# Reshaping a nanobody against SPINK1

Serine protease inhibitor Kazal-type 1 (SPINK1) is a small mammalian protein best known for holding trypsin in check in the pancreas.

Target sequence: MSSYLQGCRGYTVVLNSQFPETSEYRTPNCNQYKLPGCPRDLSPVCGSDMATYPNECTLCMKIREDGHDIKIIRSGPC

The binder is a 114-residue nanobody that starts as: QVQLVESGGGLVQAGGSLRLSCAASGSSLSKSDMGWYRQAPGKQRELVAAIDYGDEAAYADSVKGRFTLSRDNAKNTVYLQMNSLKPEDTAVYYCNVLGRRQYWGQGTQVTVSS

Modelled complex:
Amino acid sequence: MSSYLQGCRGYTVVLNSQFPETSEYRTPNCNQYKLPGCPRDLSPVCGSDMATYPNECTLCMKIREDGHDIKIIRSGPC
Amino acid sequence: QVQLVESGGGLVQAGGSLRLSCAASGSSLSKSDMGWYRQAPGKQRELVAAIDYGDEAAYADSVKGRFTLSRDNAKNTVYLQMNSLKPEDTAVYYCNVLGRRQYWGQGTQVTVSS
Repeated sequence: MSSYLQGCRGYTVVLNSQFPETSEYRTPNCNQYKLPGCPRDLSPVCGSDMATYPNECTLCMKIREDGHDIKIIRSGPC
Repeated sequence: QVQLVESGGGLVQAGGSLRLSCAASGSSLSKSDMGWYRQAPGKQRELVAAIDYGDEAAYADSVKGRFTLSRDNAKNTVYLQMNSLKPEDTAVYYCNVLGRRQYWGQGTQVTVSS
């Protein structure tokens, strides 16, 4: 799989079938947060990197730290 | 690659307490965010507690005030103290890393009788 396809994965209409029930493949709304401060609420999301984040803000921190886009592929843990 | 072993589960009466342990080997937990999950029969696995590497913890509403998550980096272990247990807390409990790829162990069974 080419790197540009992986970078565009969040834009395709048909998402991979690994997550058929709750595929929400979306861009996190990171602009709403004053990073690096994140709230301590537990509203987990599953990232396109196949990692569970305690809330959207912590996924946004990972994007900032790593310099890679990560999409939300479902609400809830992976 | 980290290996995680859950322990400390058991049978307890409602209102009782248990402390679960999650011991890691193969890699240090000191810079990892960690979570405790539970899965009751026929239900999806849910994340009930998370702790960052700065020891700040977050909890699901269903356990807030009753469960406390802590870390002992010298022992490479995280703990989940569960107080005021209810029958609905009955589940297999798992620990795992957060914010990176996960690997699931066997978990530890917690059974709360009424």

The site on the target takes in a loop carrying Arg40, Leu42 and Pro44, a short strand from Met50 to Thr52, and nearby Pro54. Also involved are Thr58 and Glu65, both helical, and Pro77 near the C-terminus. Numbering runs sequentially along each chain and follows no antibody scheme.

Every structure and binding effect here is computed, not measured. Each step makes one or more replacements in the working design, meaning the best binder so far.

## Step 1: R100P

Arg100, in the binder's CDR3, only grazes the target's Ala51. R100P is worth a look, because it is predicted to improve binding.

Pro100 rests against the target's Met50, and the backbone hydrogen bond to Thr52 passes from the binder's Gly99 to Leu98. Proline probably suits the greasy methionine and may also steady the loop. It joins the working design.

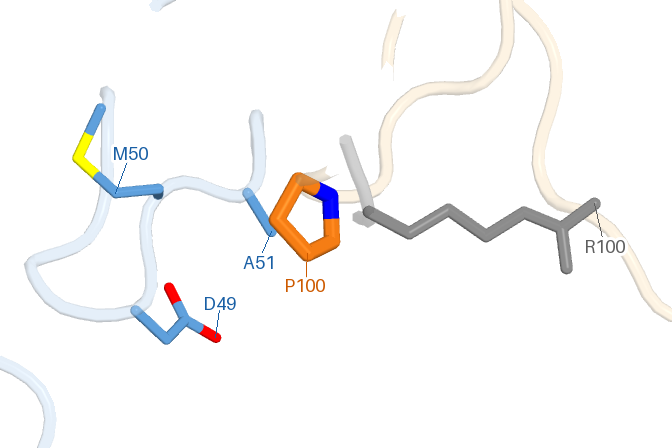
R100P near the target's Asp49, Met50 and Ala51, with the old binder laid onto the new pose; in the close-ups, old side chains are gray, new ones orange and target residues blue. In every panel, a dashed line is a polar contact in that particular model; the text goes by what most predictions agree on, which may be fewer bonds.

## Step 2: E56L, Y59R and P100V

In CDR2, Glu56 forms a salt bridge with the target's Arg40, and Tyr59 brushes Arg40 and Leu42. Pro100 lies against Met50. Set E56L, Y59R and P100V against the working design, and the predicted advantage goes heavily to the working design.

The variant cannot be placed reliably on the target. Removing a negative charge and adding a positive one near Arg40 is a plausible cause, though the replacements can't be separated.

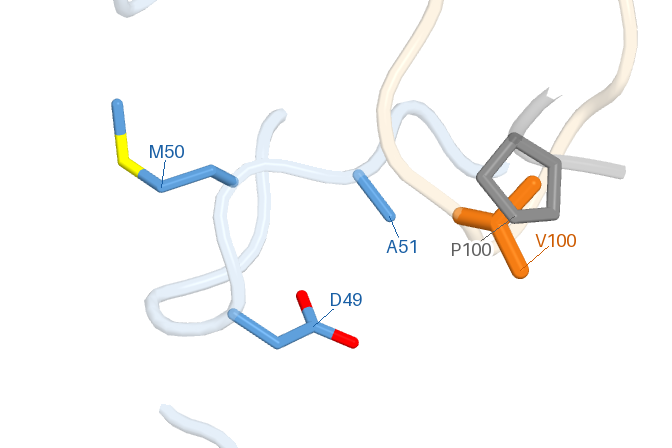
P100V with the target's Asp49, Met50 and Ala51.

## Step 3: L98F

The binder's Leu98 sits against the target's Thr52 and Pro54, and its backbone hydrogen-bonds to Thr52. For the L98F variant, predicted affinity declines sharply.

No dependable binding mode emerges. A rigid ring may be too bulky where the backbones come this close.

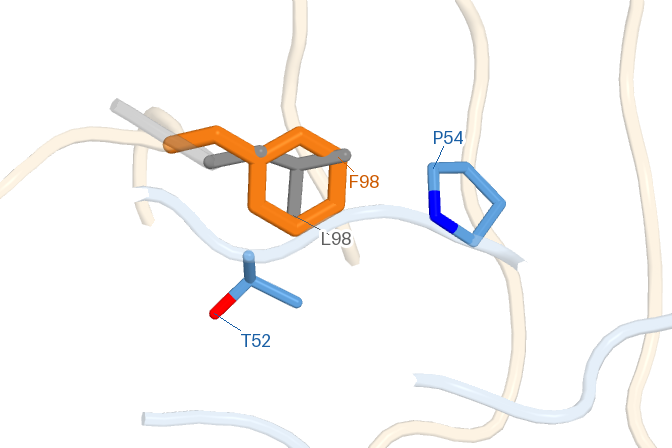
L98F by the target's Thr52 and Pro54, with the variant laid onto the earlier pose.

## Step 4: A57G and A58Y

In CDR2, Ala57 skims the target's Arg40, while Ala58 contacts Arg40 and Leu42. Once A57G and A58Y are in the sequence, affinity is expected to be much higher.

Tyr58 keeps those contacts and reaches on to the target's Pro54 and Thr58, although framework Tyr37 lets go of Pro77. Gly57 still hardly meets Arg40. The ring probably fills space that alanine leaves empty, but glycine's flexibility may contribute too. Both replacements are carried forward.

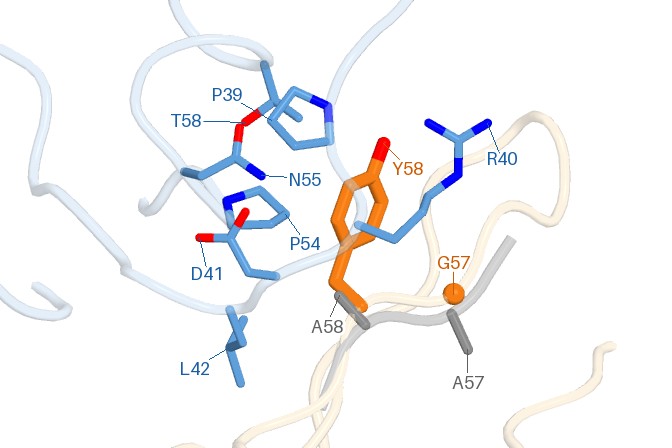
A58Y and A57G among target residues including Arg40, Leu42, Pro54 and Thr58.

## Step 5: Y53F, Y58W and L98D

The binder's Tyr53 hydrogen-bonds to the target's Glu65, Tyr58 lies among Arg40, Leu42, Pro54 and Thr58, and Leu98 covers Thr52 and Pro54. Compared with the working design, the binder carrying Y53F, Y58W and L98D shows a large loss of predicted affinity.

Its position on the target is uncertain. The missing hydroxyl, the larger ring and the charge at a nonpolar contact could each be responsible.

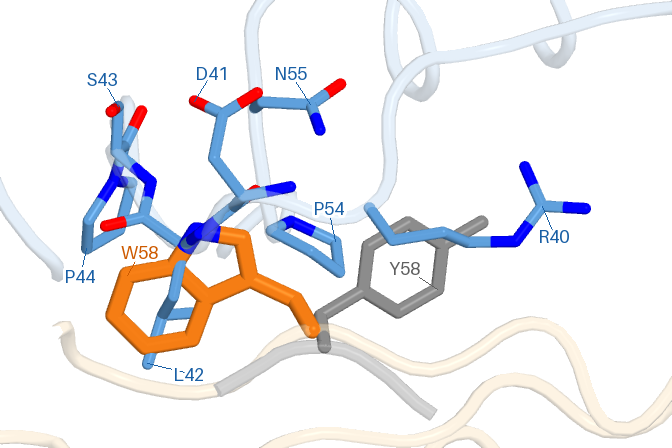
Y58W near the target's Arg40, Leu42 and Pro54, with the variant laid onto the earlier pose.

## Step 6: G57Y, Y58L and G99V

The binder's Gly57 just reaches the target's Arg40, Tyr58 spans the patch from Arg40 to Thr58, and Gly99 grazes Met50 and Ala51. Carrying G57Y, Y58L and G99V, the nanobody is predicted to be a much weaker binder.

No trustworthy complex results. Giving both glycines side chains may strain the loops, and leucine lacks the ring's broad face.

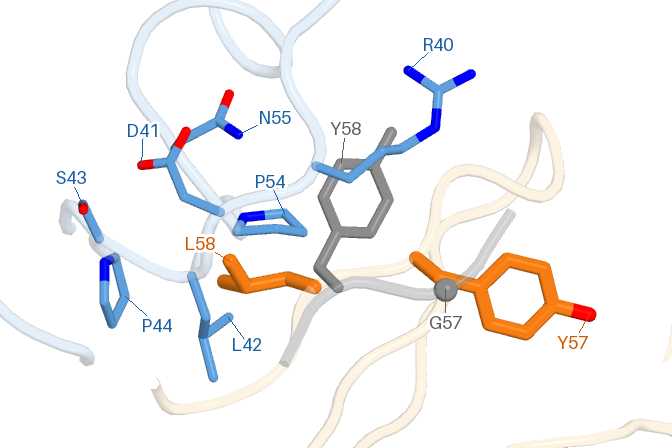
Y58L and G57Y near the target's Arg40, Leu42 and Pro54, with the variant laid onto the earlier pose.

## Step 7: E56D, Y58H and Y59D

The binder's Glu56 pairs with the target's Arg40, Tyr58 occupies its patch, and Tyr59 lightly touches Arg40, Asp41 and Leu42. The combination of E56D, Y58H and Y59D deserves a look, because it is predicted to impair binding.

Asp56 keeps the salt bridge. His58 hydrogen-bonds to the backbone of Pro39 and Asp41 but no longer reaches the target's Thr58, and Asp59 makes backbone hydrogen bonds with Arg40 and Leu42. The new bonds may not repay the lost packing, perhaps because polar groups must shed water to form them.

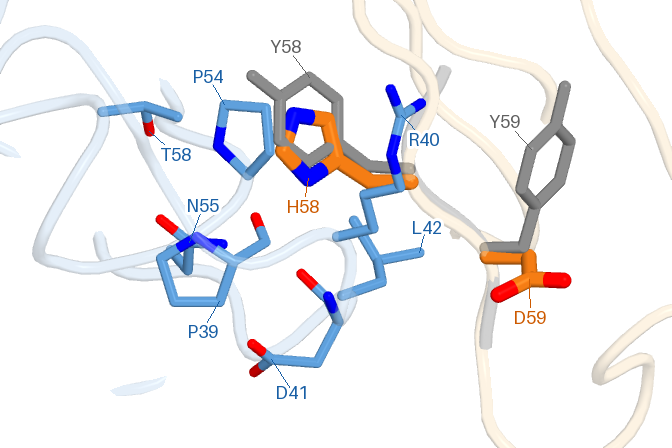
Y58H and Y59D with the target's Pro39, Arg40, Asp41, Leu42 and their neighbors.

## Step 8: A50L, G57L and Y58F

In CDR2, Ala50 meets the target's Pro54, Gly57 skims Arg40, and Tyr58 contacts Arg40, Leu42, Pro54 and Thr58. With A50L, G57L and Y58F versus the working design, the predictions favor the working design by a wide margin.

Phe58 keeps tyrosine's partners, Leu57 adds none, and Leu50 adds Leu42. The binder's Tyr37 regains Pro77, while Leu98 loses Pro54. Crowding around Pro54 or the missing hydroxyl could matter, but the contacts don't explain so large a drop.

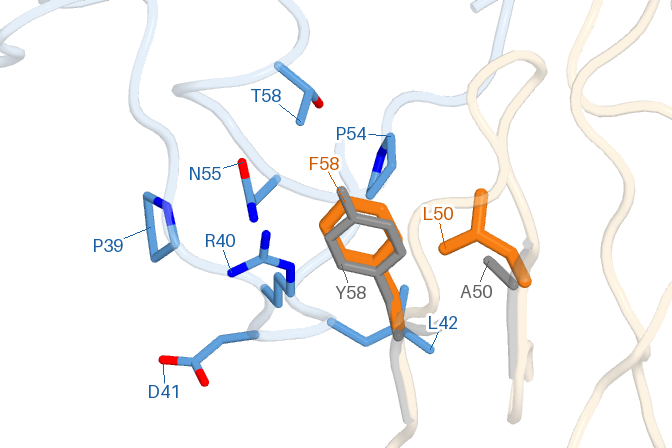
Y58F and A50L by the target's Arg40, Leu42, Pro54 and Thr58, with the old binder laid onto the new pose.

## Step 9: Y53F, G57I and P100V

The binder's Tyr53 bonds to the target's Glu65, Gly57 is marginally in touch with Arg40, and Pro100 lies against Met50 and Ala51. For the variant with Y53F, G57I and P100V, computed affinity declines.

Phe53 has no lasting contact, Ile57 gains nothing, and Val100 only brushes Asp49 and Met50. The binder's Ala50 also loses Pro54, though Tyr37 recovers Pro77. Several small losses probably add up.

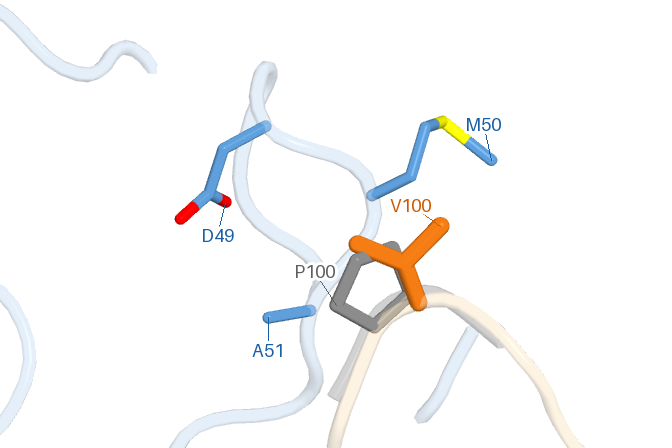
P100V beside the target's Asp49, Met50 and Ala51.

## Step 10: Y58D

This replacement isolates the binder's Tyr58, which contacts the target's Arg40, Leu42, Pro54 and Thr58. With Y58D in the sequence, predicted affinity is far lower.

Asp58 forms a salt bridge with Arg40 and stays against Leu42 and Pro54, but it falls short of Thr58. The binder's Tyr37 returns to Pro77. The new charge pair appears to be a poor trade for a broad ring on this partly nonpolar surface.

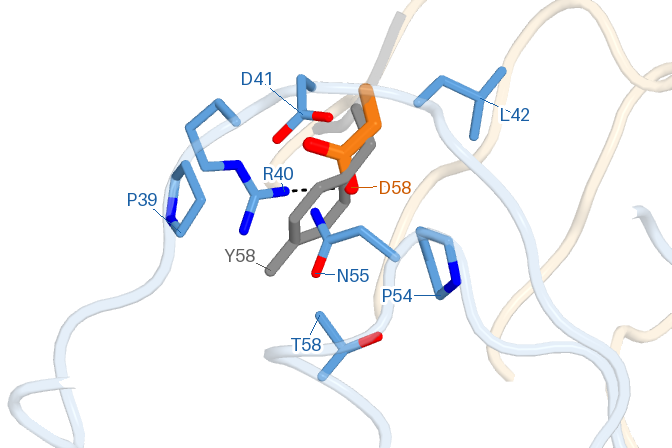
Y58D among the target's Arg40, Leu42, Pro54 and Thr58.

## Step 11: L98Y

Leu98 holds CDR3 against the target's Thr52 and Pro54. Relative to the working design, the binder carrying L98Y shows a steep fall in modelled affinity.

As with phenylalanine, the binder finds no convincing placement. Both results suggest too little room here for an aromatic ring.

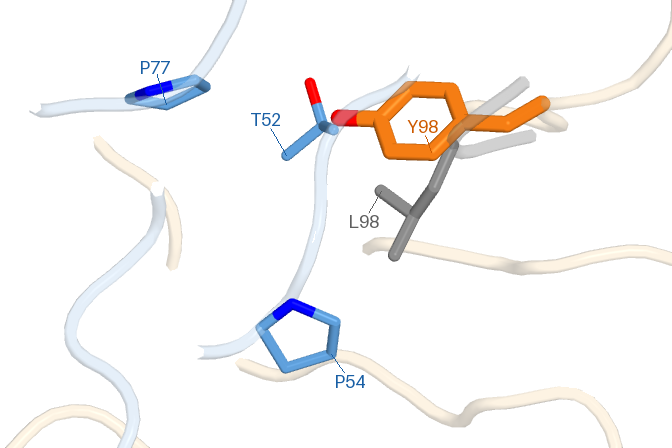
L98Y near the target's Thr52, Pro54 and Pro77, with the variant laid onto the earlier pose.

## Step 12: D33T, D55G and E56D

Neither Asp33 in CDR1 nor Asp55 in CDR2 makes steady contact, while Glu56 lies along the target's Arg40 in a salt bridge. Carrying D33T, D55G and E56D, the nanobody is probably a stronger binder, according to the prediction.

Thr33 settles against the target's Pro54, which Leu98 releases. Asp56 retains the hold on Arg40, Gly55 stays clear of the target, and Tyr59 gains a backbone hydrogen bond to Arg40. A neutral threonine plausibly suits proline better than aspartate does, but no replacement can be credited alone. All three enter the working design.

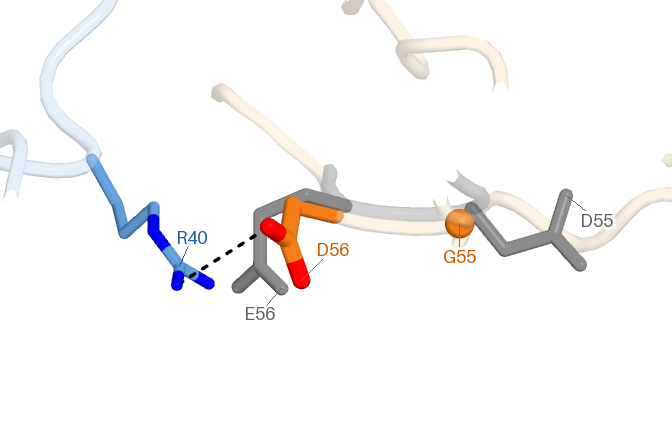
E56D and D55G with the target's Arg40.

## Step 13: Y53W, D56L and Y58K

The binder's Tyr53 now only grazes the target's Glu65, Asp56 pairs with Arg40, and Tyr58 covers its usual patch. Y53W, D56L and Y58K are worth examining, because together they are predicted to impair binding severely.

The nanobody adopts a different pose. Trp53 leans on Arg40, Leu56 skims Arg40 and Leu42, and Lys58 holds only Leu42, with a hydrogen bond to its backbone. Losing the salt bridge while bringing in a positive charge probably disfavors the original arrangement.

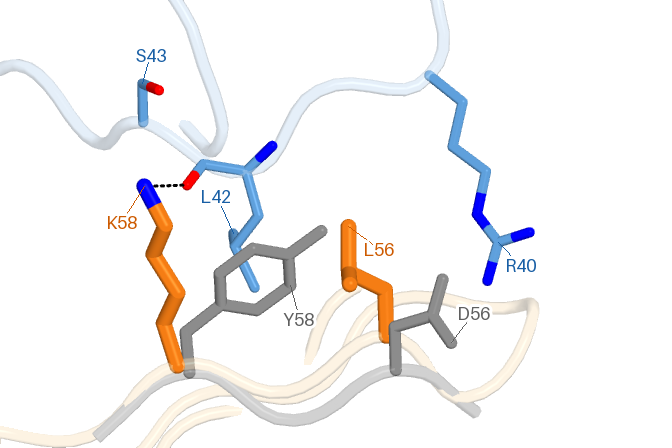
Y58K and D56L by the target's Arg40, Leu42 and Ser43, with the old binder laid onto the new pose.

## Step 14: Y58S

The binder's Tyr58 reaches from the target's Arg40 and Leu42 to Pro54 and Thr58. Between Y58S and the working design, the computed advantage lies overwhelmingly with the working design.

Ser58 touches just Arg40 and Leu42. The binder's Leu98 regains Pro54, but Asp56 loses Arg40, salt bridge included. A hydroxyl without the ring seems insufficient, and the ring may also help position its neighbors.

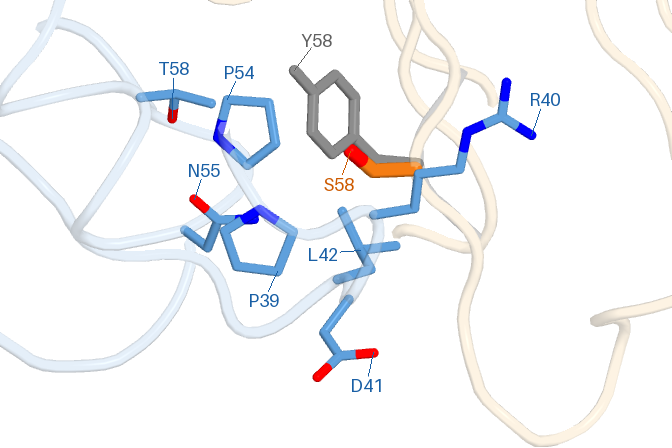
Y58S with the target's Arg40, Leu42, Pro54 and Thr58.

## Step 15: Y59F

The binder's Tyr59 makes backbone hydrogen bonds with the target's Arg40 and Leu42. For the Y59F variant, predicted affinity holds about steady.

Phe59 makes the same bonds, which don't involve the side chain, so the hydroxyl looks dispensable. The working design keeps tyrosine.

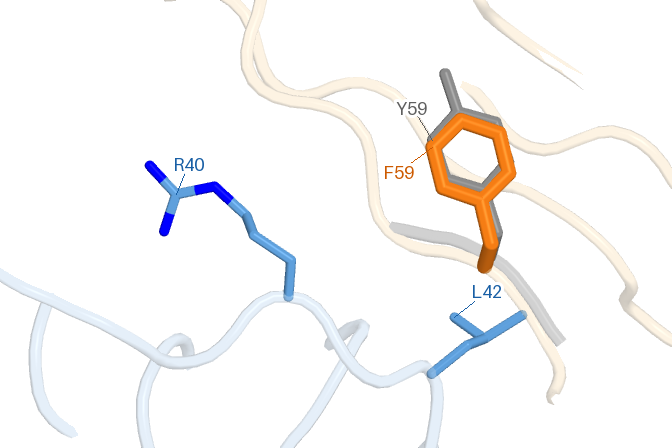
Y59F beside the target's Arg40 and Leu42.

## Step 16: Y58A and P100R

The binder's Tyr58 lies against the target's Arg40, Leu42, Pro54 and Thr58, and Pro100 against Met50. Once Y58A and P100R restore the starting residues, affinity is expected to be much lower.

The pose shifts. Ala58 contacts only Leu42 and Pro54, Arg100 brushes Cys78, and Asp56 no longer lies along Arg40. Framework Leu47 trades Pro44 and Pro77 for Gln18 and Phe19, and Thr33 bonds to the Thr52 backbone. Tyrosine and proline probably help keep the binder seated.

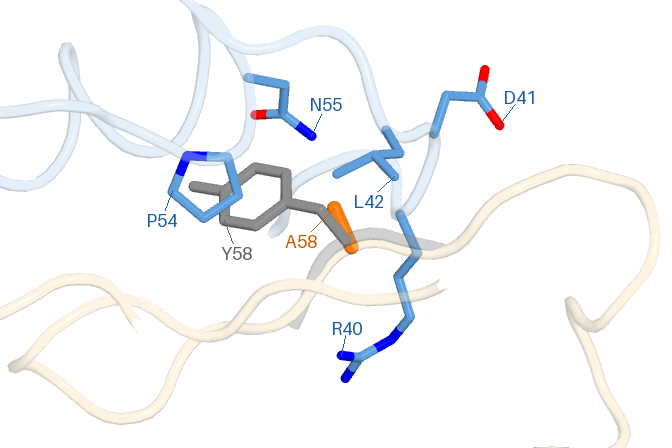
Y58A near the target's Arg40, Leu42 and Pro54, with the old binder laid onto the new pose.

## Step 17: A50Y, Y53Q and Y58D

The binder's Ala50 and Tyr58 both meet the target's Pro54, and Tyr53 skims Glu65. Next to the working design, the binder carrying A50Y, Y53Q and Y58D shows a large predicted loss of affinity.

Its binding mode is unresolved. Y58D is costly on its own in step 10, and tyrosine at position 50 may add crowding.

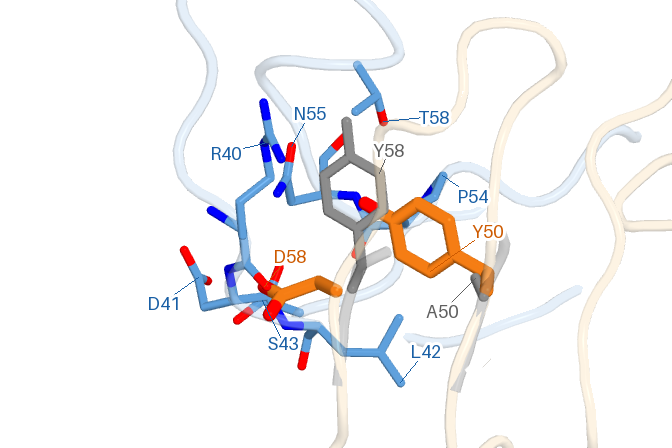
Y58D and A50Y around the target's Arg40, Leu42 and Pro54, with the variant laid onto the earlier pose.

## Step 18: A50V, G57Q and Y58E

The binder's Ala50 touches the target's Pro54, Gly57 grazes Arg40, and Tyr58 bridges the two. Carrying A50V, G57Q and Y58E, the nanobody is expected to be a far weaker binder.

The complex is too uncertain to read contacts from. Glutamate may share aspartate's drawbacks at position 58, though the other replacements could contribute.

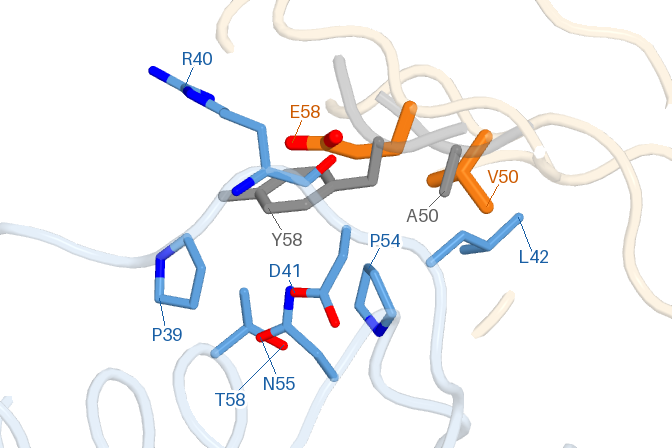
Y58E and A50V with the target's Arg40, Leu42, Pro54 and Thr58.

## Step 19: T33N and G57P

The binder's Thr33 rests on the target's Pro54, and Gly57 sits at the edge of Arg40. T33N and G57P merit a look, because the pair is predicted to impair binding greatly.

No stable placement can be assigned. Asparagine lacks threonine's methyl group, and proline may forbid a backbone shape that glycine allows.

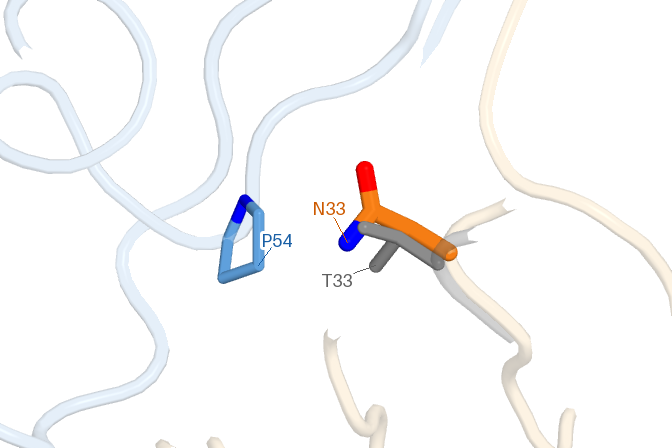
T33N by the target's Pro54, with the variant laid onto the earlier pose.

## What this target wants

The best design is the one from step 12, carrying D33T, D55G, E56D, A57G, A58Y and R100P. It is predicted to bind far better than the start, with a confidently modelled interface.

Final sequence: QVQLVESGGGLVQAGGSLRLSCAASGSSLSKSTMGWYRQAPGKQRELVAAIDYGGDGYYADSVKGRFTLSRDNAKNTVYLQMNSLKPEDTAVYYCNVLGPRQYWGQGTQVTVSS

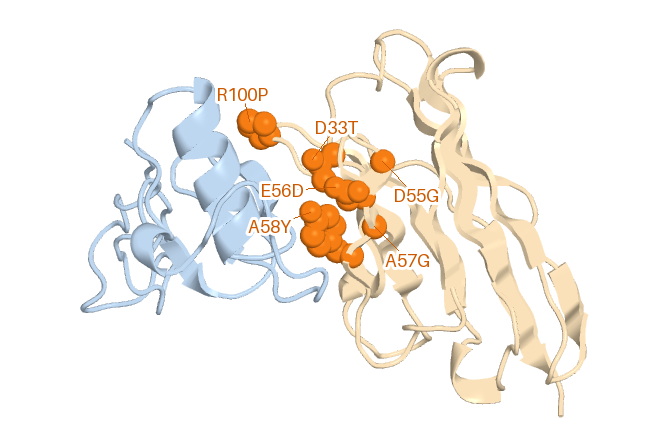
The whole final complex, with the target pale blue, the binder pale orange and the side chains that differ from the start as orange spheres.

Above all, the predictions favor tyrosine at binder position 58, spread across the target's Arg40, Leu42, Pro54 and Thr58. Aspartate and serine each do far worse alone, and every other alternative loses as part of a combination. They also favor an acid at position 56 to pair with Arg40. Position 59 bonds through its backbone and accepts tyrosine or phenylalanine.

Elsewhere, compact side chains fare best: the binder's Thr33 and Ala50 against Pro54, Leu98 against Thr52, and Pro100 against Met50. Framework Leu47, never varied, covers Leu42, Pro44 and Pro77.

The predictions argue against aromatic rings at position 98 and against trading Tyr58 for a small or charged residue, even one that makes a salt bridge. More tentatively, since these changes only come in combinations, they discourage enlarging Ala50 or Gly57 and placing positive charge near the target's Arg40.